# A nanobody against a LysR substrate-binding domain

The nanobody covered an exposed strand of its target, a LysR substrate-binding domain-containing protein from Pseudomonadota, together with a neighbouring short helix and loops. CDR3 ran along the strand, pairing backbone to backbone, while CDR2 lay against the helix and the loop following the strand. All structures and binding outcomes here were computed, not measured.

Target sequence: MRLHPQIKIHISLTDSLVSLIDDHIDLAIRMGRLQSSSLVSRKLCDLQRLIVAAPSYVARFGTPATPQDLAAHNCLEWQGDHDQLNHWKFNIDGAEVEFIAQGNFRSSNGLTLFAMCTEGVGVMRMAEHMALPAIRAGRLVRLLTAFEPRDQTAIHALFRPERRLLPRVRNFVDYLAALFQHPPWLADE

Starting nanobody: QVQLVESGGGLVQAGGSLRLSCAASGSNISTGTQGWYRQAPGKERELVAAITIIGRTSYADSVKGRFTISRDNAKNTVYLQMNSLKPEDTAVYYCNFKHNFRWLSSDDERDYWGKGTPVTVSS

Predicted complex (target, then binder):
């Protein structure tokens, strides 16, 4: 796949809505739930979020049996404007439940949170593209799986309506859709 | 249901101290976040101090170094120690409790508030 130099791409790795009002951006990649907007979206793939911790963490502090048990655990926090990232969603017997994560470590950097989680500092709600390889490598364990929410988090390509007819934008979105048909984090081998 | 009862307010001279208490019933304060807010006449309610389920505290800039939030889980009570009081600290002080765990399909259970305790700091 080749990028055309005239296409400006913005990638958002948060649940927050990315604004495309800036004329410099032709295409944005967003991970999260879409809000109502005038933007055209194309779903590239589903992306689940998992509750995880290092084996060393659970050996010291125990395994939470229910989402309510998280109140006794050190839950790694996002710092900054993205308060919703600290609202961990669960499903209990068909009902949607929210836990507000609180702990002794906060960061605005997702790789820092990932590193702290793998070092056994606390429990994290981690997107599966990061979590699944770490689980397969034995660096993390998946927790509270019986309570995982039904709501889908997905990766979307977002663009303004006037851009969807541009062949360069359409071709790049088609390339991304093809790549995400087999997301590398879901490959067992 | 959660009830919050503030006490310890009153009249105090500038430079003095007060200790506010908030006794909670109907829920264990260890399951959520507590805060102290204040509202002066003609002003909006503002956050003064908060304490999380793990004991992390935060303060408004206007009170840092003078006010201390704490709690006693055994007494189900949260405190605000107010030192070096100034006339601009005059307000009604409200205790707040937020559950960290909520059912999203029910009525919105956002916050629980006490009725408030007035604090007057005279010059």
């Amino acid at each position: 796949m080749r990028l055309h130099p005239q296409i400006k791409i913005h990638i958002s790795l948060t649940d927050s809505l990315v604004s495309l009002i800036d004329d410099h951006i032709d295409l944005a990649i967003r991970m999260g739930r879409l809000q109502s907007s005038s933007l055209v979206s194309r779903k590239l793939c589903d992306l689940q979020r998992l509750i995880v911790a290092a084996p060393s963490y659970v050996a010291r502090f125990g395994t939470p049996a229910t989402p309510q048990d998280l109140a006794a655990h050190n839950c790694l926090e996002w710092q900054g404007d993205h308060d919703q990232l600290n609202h961990w969603k669960f499903n209990i017997d068909g009902a949607e439940v929210e836990f507000i994560a609180q702990g002794n470590f906060r960061s605005s950097n997702g790789l820092t949170l990932f590193a702290m989680c793998t070092e056994g500092v606390g429990v994290m709600r981690m997107a599966e593209h990061m979590a699944l390889p770490a689980i397969r490598a034995g660096r993390l364990v998946r927790l509270l799986t019986a309570f995982e929410p039904r709501d889908q988090t997905a990766i979307h390509a977002l663009f303004r309506p006037e851009r969807r007819l541009l062949p360069r934008v359409r071709n790049f979105v088609d390339y991304l859709a093809a790549l995400f048909q087999h997301p590398p984090w879901l490959a067992d081998e | 249901q959660v009830q919050l009862v503030e006490s310890g307010g009153g009249l105090v001279q500038a430079g003095g101290s007060l200790r506010l208490s908030c006794a909670a019933s109907g829920s264990n304060i260890s399951t959520g976040t507590q805060g102290w807010y204040r509202q002066a006449p003609g002003k909006e309610r503002e956050l003064v101090a908060a304490i999380t389920i793990i004991g992390r505290t935060s303060y408004a800039d206007s009170v840092k170094g003078r006010f201390t939030i704490s709690r006693d889980n055994a007494k189900n009570t949260v405190y605000l120690q107010m030192n070096s009081l100034k006339p601009e600290d005059t307000a009604v002080y409200y205790c707040n409790f937020k559950h960290n765990f909520r059912w999203l399909s029910s009525d919105d259970e956002r916050d629980y508030w006490g009725k408030g305790t007035p604090v007057t700091v005279s010059s």

Numbering is sequential along each chain, with no antibody scheme. Replacements were always in the nanobody, and each mutant was built from and compared with the reference, the best design up to that point.

## CDR2 and CDR3 along the helix and strand

The first mutant had valine in place of Ile53, which contacted target Ala71 and Gln102, and aspartate in place of Asn100, which hydrogen-bonded to target Ile100 and Gln102. It underperformed the starting design in silico. No reliable binding mode emerged, perhaps because aspartate's side chain cannot donate hydrogen bonds as asparagine's does.

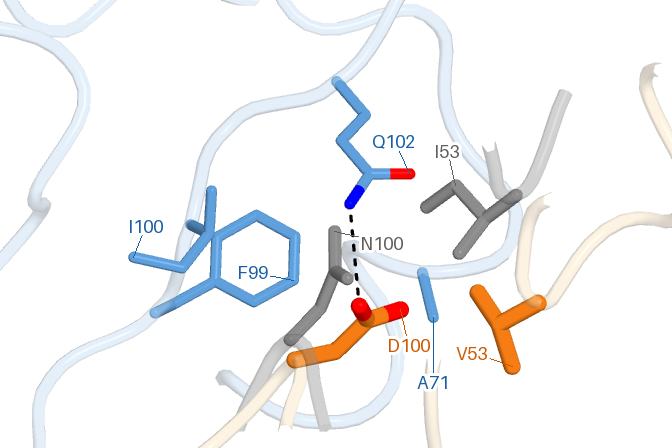
Aspartate in place of Asn100 and valine in place of Ile53 near target Ala71, Ile100 and Gln102, with old side chains gray, new ones orange and target residues blue. Throughout, dashed lines are the polar contacts of just the one model drawn; some don't hold up in repeat predictions, and the text doesn't count them.

Leucine in place of Phe101 was paired with valine in place of Trp103. The phenylalanine had rested on target Gln68, Ile92, Val97 and Phe99, the tryptophan on target Ile92, Ala95 and Val97. Predicted affinity was essentially unchanged, and the reference stayed. Leucine kept all but the Ile92 contact while valine only grazed the strand, suggesting that neither ring was indispensable.

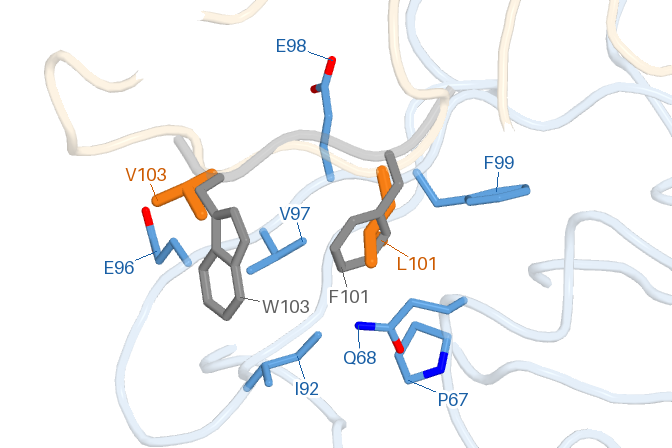
Leucine in place of Phe101 and valine in place of Trp103, with target Gln68, Ile92, Val97 and Phe99.

Next came threonine in place of Ile54, which lay against target Gly103 and Asn104, and asparagine in place of Phe101 on its largely hydrophobic patch. This mutant scored below the reference. Its placement was uncertain, plausibly because both nonpolar contacts had turned polar.

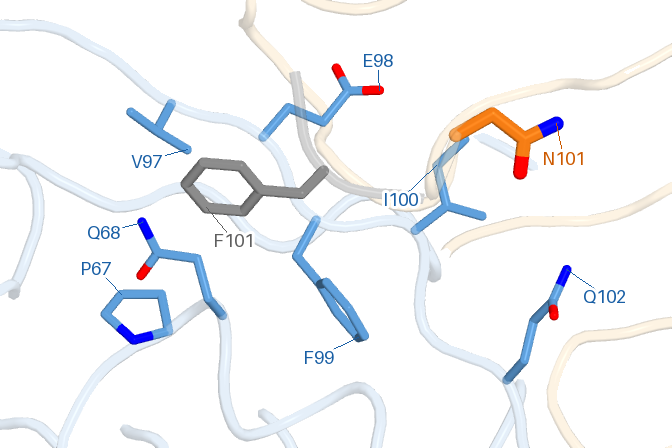
Asparagine in place of Phe101, overlaid on the reference pose near target Gln68, Val97 and Phe99.

Threonine in place of Ile53, beside target Ala71 and Gln102, was tested alone. It outperformed the reference in silico and was carried forward. Threonine gave up the Gln102 contacts but stayed against Ala71 and hydrogen-bonded to its backbone, suggesting that a small hydroxyl suits this helix end. Elsewhere, nanobody Arg110 gained a salt bridge to target Glu98 and contact with Ile100.

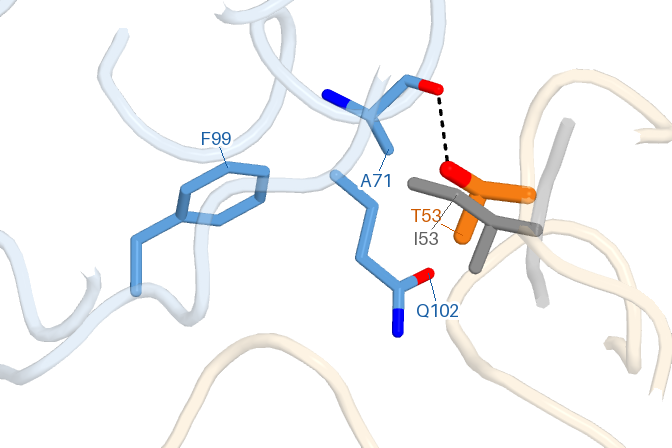
Threonine in place of Ile53, with target Ala71, Phe99 and Gln102.

Isoleucine in place of Thr53, the partner of target Ala71, was combined with tryptophan in place of Arg102, which held target Glu98 by backbone pairing and a salt bridge. Predicted affinity was far lower, with no dependable pose. Isoleucine had supported a pose originally, so losing arginine's charge probably contributed, although it was not tested separately.

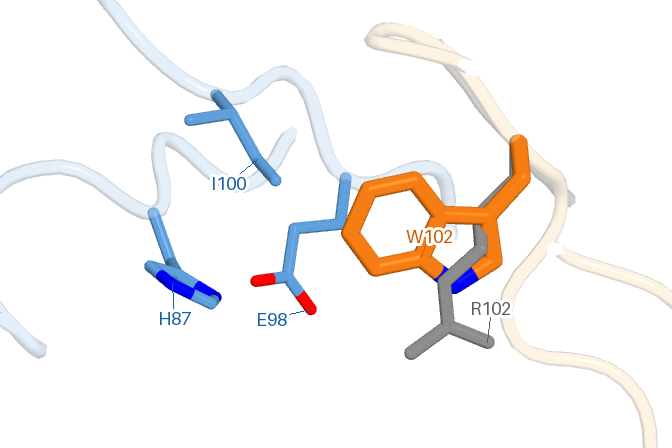
Tryptophan in place of Arg102, with target His87, Glu98 and Ile100.

## CDR1 and the centre of the strand

The next mutant carried leucine in place of Thr31, which had no steady contact, and leucine in place of Asn100, which touched target Phe99 and hydrogen-bonded to Ile100 and Gln102. It scored above the reference and succeeded it. Leu31 reached target Gln68, and Leu100 settled against target Phe99 and Gln102 while retaining backbone pairing with Ile100. The added nonpolar contact apparently outweighed several losses, including the hydrogen bond from nanobody Thr33 to target Gln102 and the salt bridge from nanobody Arg56 to target Glu77.

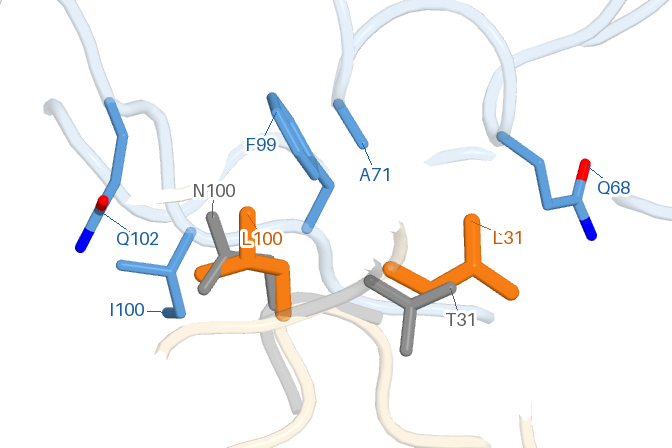
Leucines in place of Thr31 and Asn100, with target Gln68, Phe99, Ile100 and Gln102.

Glutamate in place of Thr53, at target Ala71, accompanied tryptophan in place of Phe101, which now touched target Pro67, Gln68, Val97 and Phe99. The pair heavily underperformed in silico and could not be placed with confidence. Glutamate may have been repelled by the backbone carbonyls ending the helix, or tryptophan may have overfilled the patch.

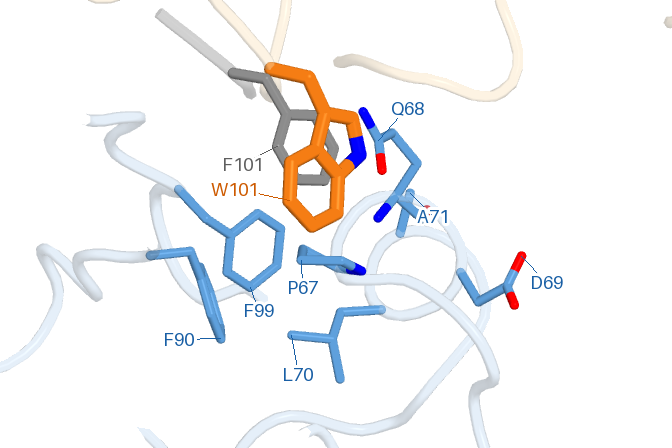
Tryptophan in place of Phe101, overlaid on the reference pose near target Pro67, Gln68 and Phe99.

Valine in place of Leu31 and serine in place of Phe101 altered two residues that both contacted target Gln68. This mutant scored far below the reference. No convincing complex was predicted, possibly because the shorter side chains left the helix and hydrophobic patch uncovered.

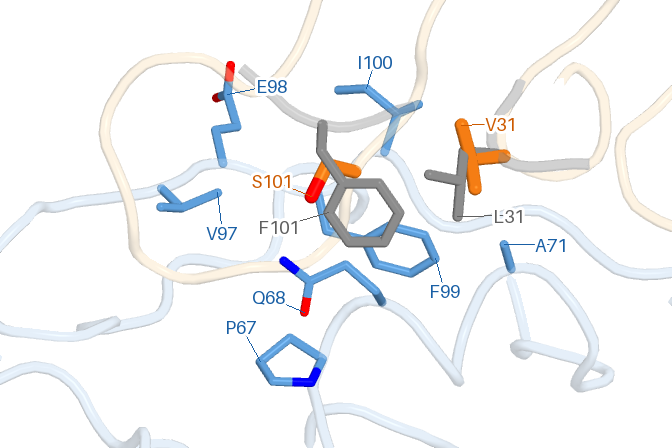
Valine in place of Leu31 and serine in place of Phe101, overlaid on the reference pose near target Gln68, Val97 and Phe99.

Arginine in place of Phe101, on the same patch, was tried with tyrosine in place of Arg102, the partner of target Glu98. Predicted affinity was much lower, and the binding mode was unresolved. The positive charge had moved from beside an acid to a mostly nonpolar site, probably a poor fit at both positions.

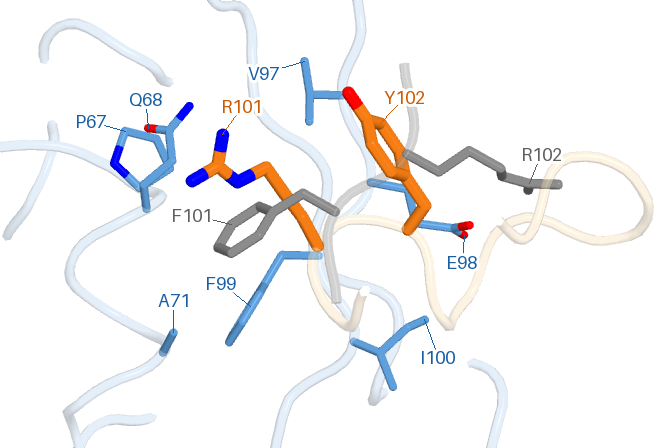
Arginine in place of Phe101 and tyrosine in place of Arg102, overlaid on the reference pose near target Val97, Glu98 and Phe99.

## The flanking loops and the strand's ends

In CDR2, leucine in place of Ile54 was combined with asparagine in place of Arg56. The isoleucine had touched target Ala72 and Gly103, the arginine target Asn104. The mutant outperformed the reference in silico, and both replacements were kept. Leucine added contacts with target His73 and Asn74, whereas asparagine merely brushed Asn104. Leucine's more distant branch point may have improved its reach, though its contribution was not isolated.

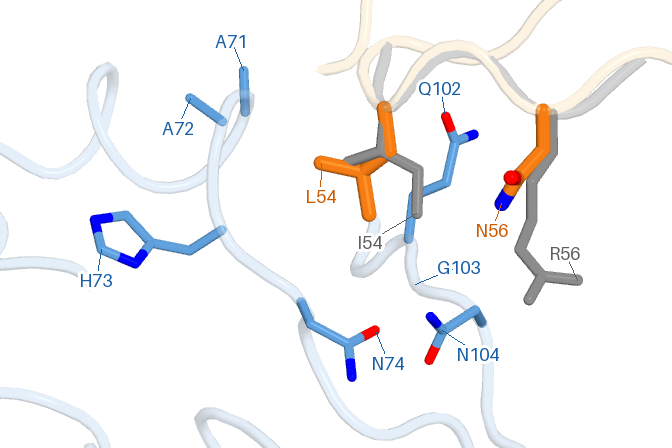
Leucine in place of Ile54 and asparagine in place of Arg56, with target Ala72, His73, Asn74 and Asn104.

Phenylalanine in place of Lys98, which lacked a steady contact, came with arginine in place of Trp103, which lay on target Ala95 and Val97. Predicted affinity was higher, making this the reference. Phe98 covered target Ile100, nanobody Arg110 gained a hydrogen bond to the backbone of target Glu98, and Arg103 made only glancing contact. The new hydrophobic pairing was a plausible, unproven source of the gain.

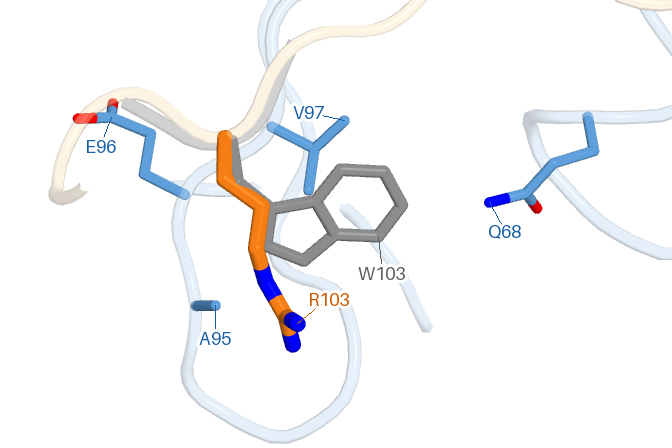
Arginine in place of Trp103, with target Ala95, Glu96 and Val97.

Glutamate was then put in place of both Leu54, which contacted target Ala72, His73 and Asn74, and Leu104, which lay across target Lys89, Glu96 and Glu98. The result scored far below the reference and had no credible pose. Lost nonpolar contact and repulsion from the strand's glutamates were likely causes.

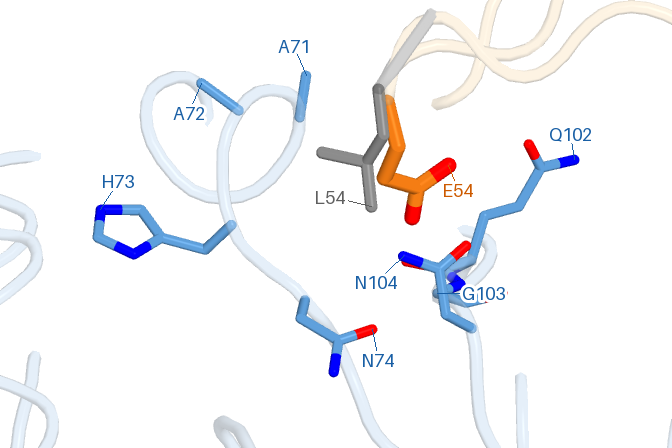
Glutamate in place of Leu54, overlaid on the reference pose near target Ala72, His73 and Asn74.

Tyrosine in place of Arg103 changed a single residue that skimmed target Ala95, Glu96 and Val97. It scored about level with the reference and was not adopted. The ring restored contact with Ala95 and Val97, so packing there seemed to matter little.

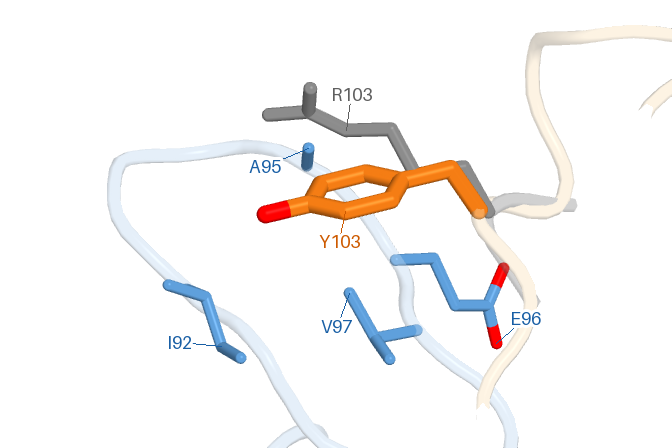
Tyrosine in place of Arg103, with target Ile92, Ala95 and Val97.

Another mutant had tryptophan in place of Leu31, against target Gln68, and tyrosine in place of Leu54, against target Ala72, His73 and Asn74. In silico, it underperformed by a wide margin. Yet tryptophan still touched Gln68, and tyrosine, though leaving Ala72, hydrogen-bonded to the backbone of His73 and Asn74. The contacts did not explain the drop.

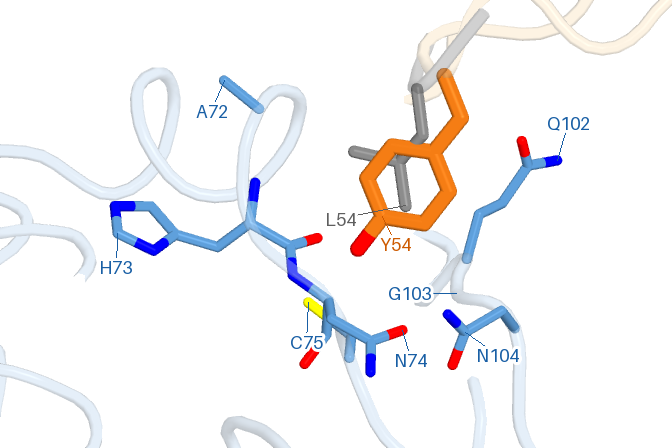
Tyrosine in place of Leu54, with target Ala72, His73, Asn74 and Gly103.

Serine in place of Thr53, at target Ala71, was paired with isoleucine in place of Leu54, on the adjoining loop. Predicted affinity was about the same, leaving the reference unchanged. Serine preserved the hydrogen bond to Ala71, suggesting that the hydroxyl was what counted. Isoleucine touched target Ala72 and Gly103, and nanobody Thr33 regained its bond to target Gln102.

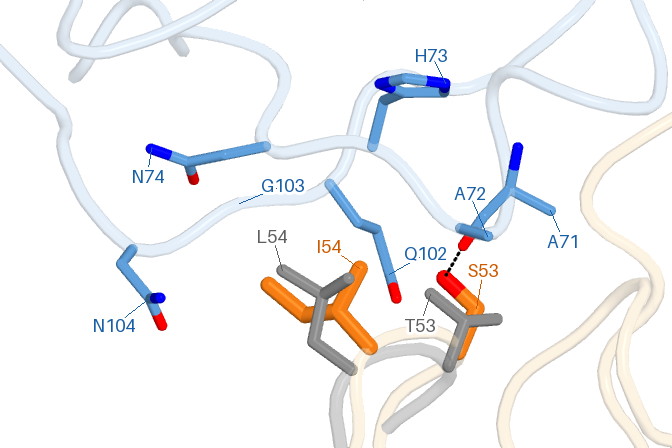
Serine in place of Thr53 and isoleucine in place of Leu54, with target Ala71, Ala72 and Gly103.

## The whole interface

The best design carried Leu31, Thr53, Leu54, Asn56, Phe98, Leu100 and Arg103. It scored far above the starting nanobody, with a confidently modelled interface.

Final nanobody: QVQLVESGGGLVQAGGSLRLSCAASGSNISLGTQGWYRQAPGKERELVAAITTLGNTSYADSVKGRFTISRDNAKNTVYLQMNSLKPEDTAVYYCNFFHLFRRLSSDDERDYWGKGTPVTVSS

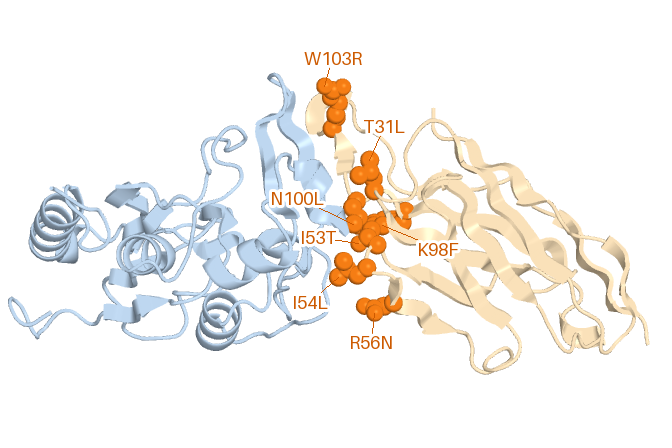
The final complex, with the target pale blue, the nanobody pale orange and side chains differing from the start as orange spheres.

The predictions favored a CDR3 whose positions 100, 102 and 104 paired with the backbone of target Ile100, Glu98 and Glu96. Around this frame they favored nonpolar side chains: Phe98 on target Ile100, Leu100 on target Phe99, Leu104 across the strand, and phenylalanine, or possibly leucine, at 101 against target Val97 and Phe99. Nanobody Arg102 and Arg110 supplied positive charge for target Glu98, while position 103 was permissive.

Along the helix, they favored leucine at nanobody position 31, a small hydroxyl at 53 for the backbone of target Ala71, and leucine or isoleucine at 54. The features to avoid, all inferred from paired replacements, were acids at 53, 54, 100 or 104, polar or oversized residues at 101, aromatics at 102, and bulky rings at 31 and 54 together.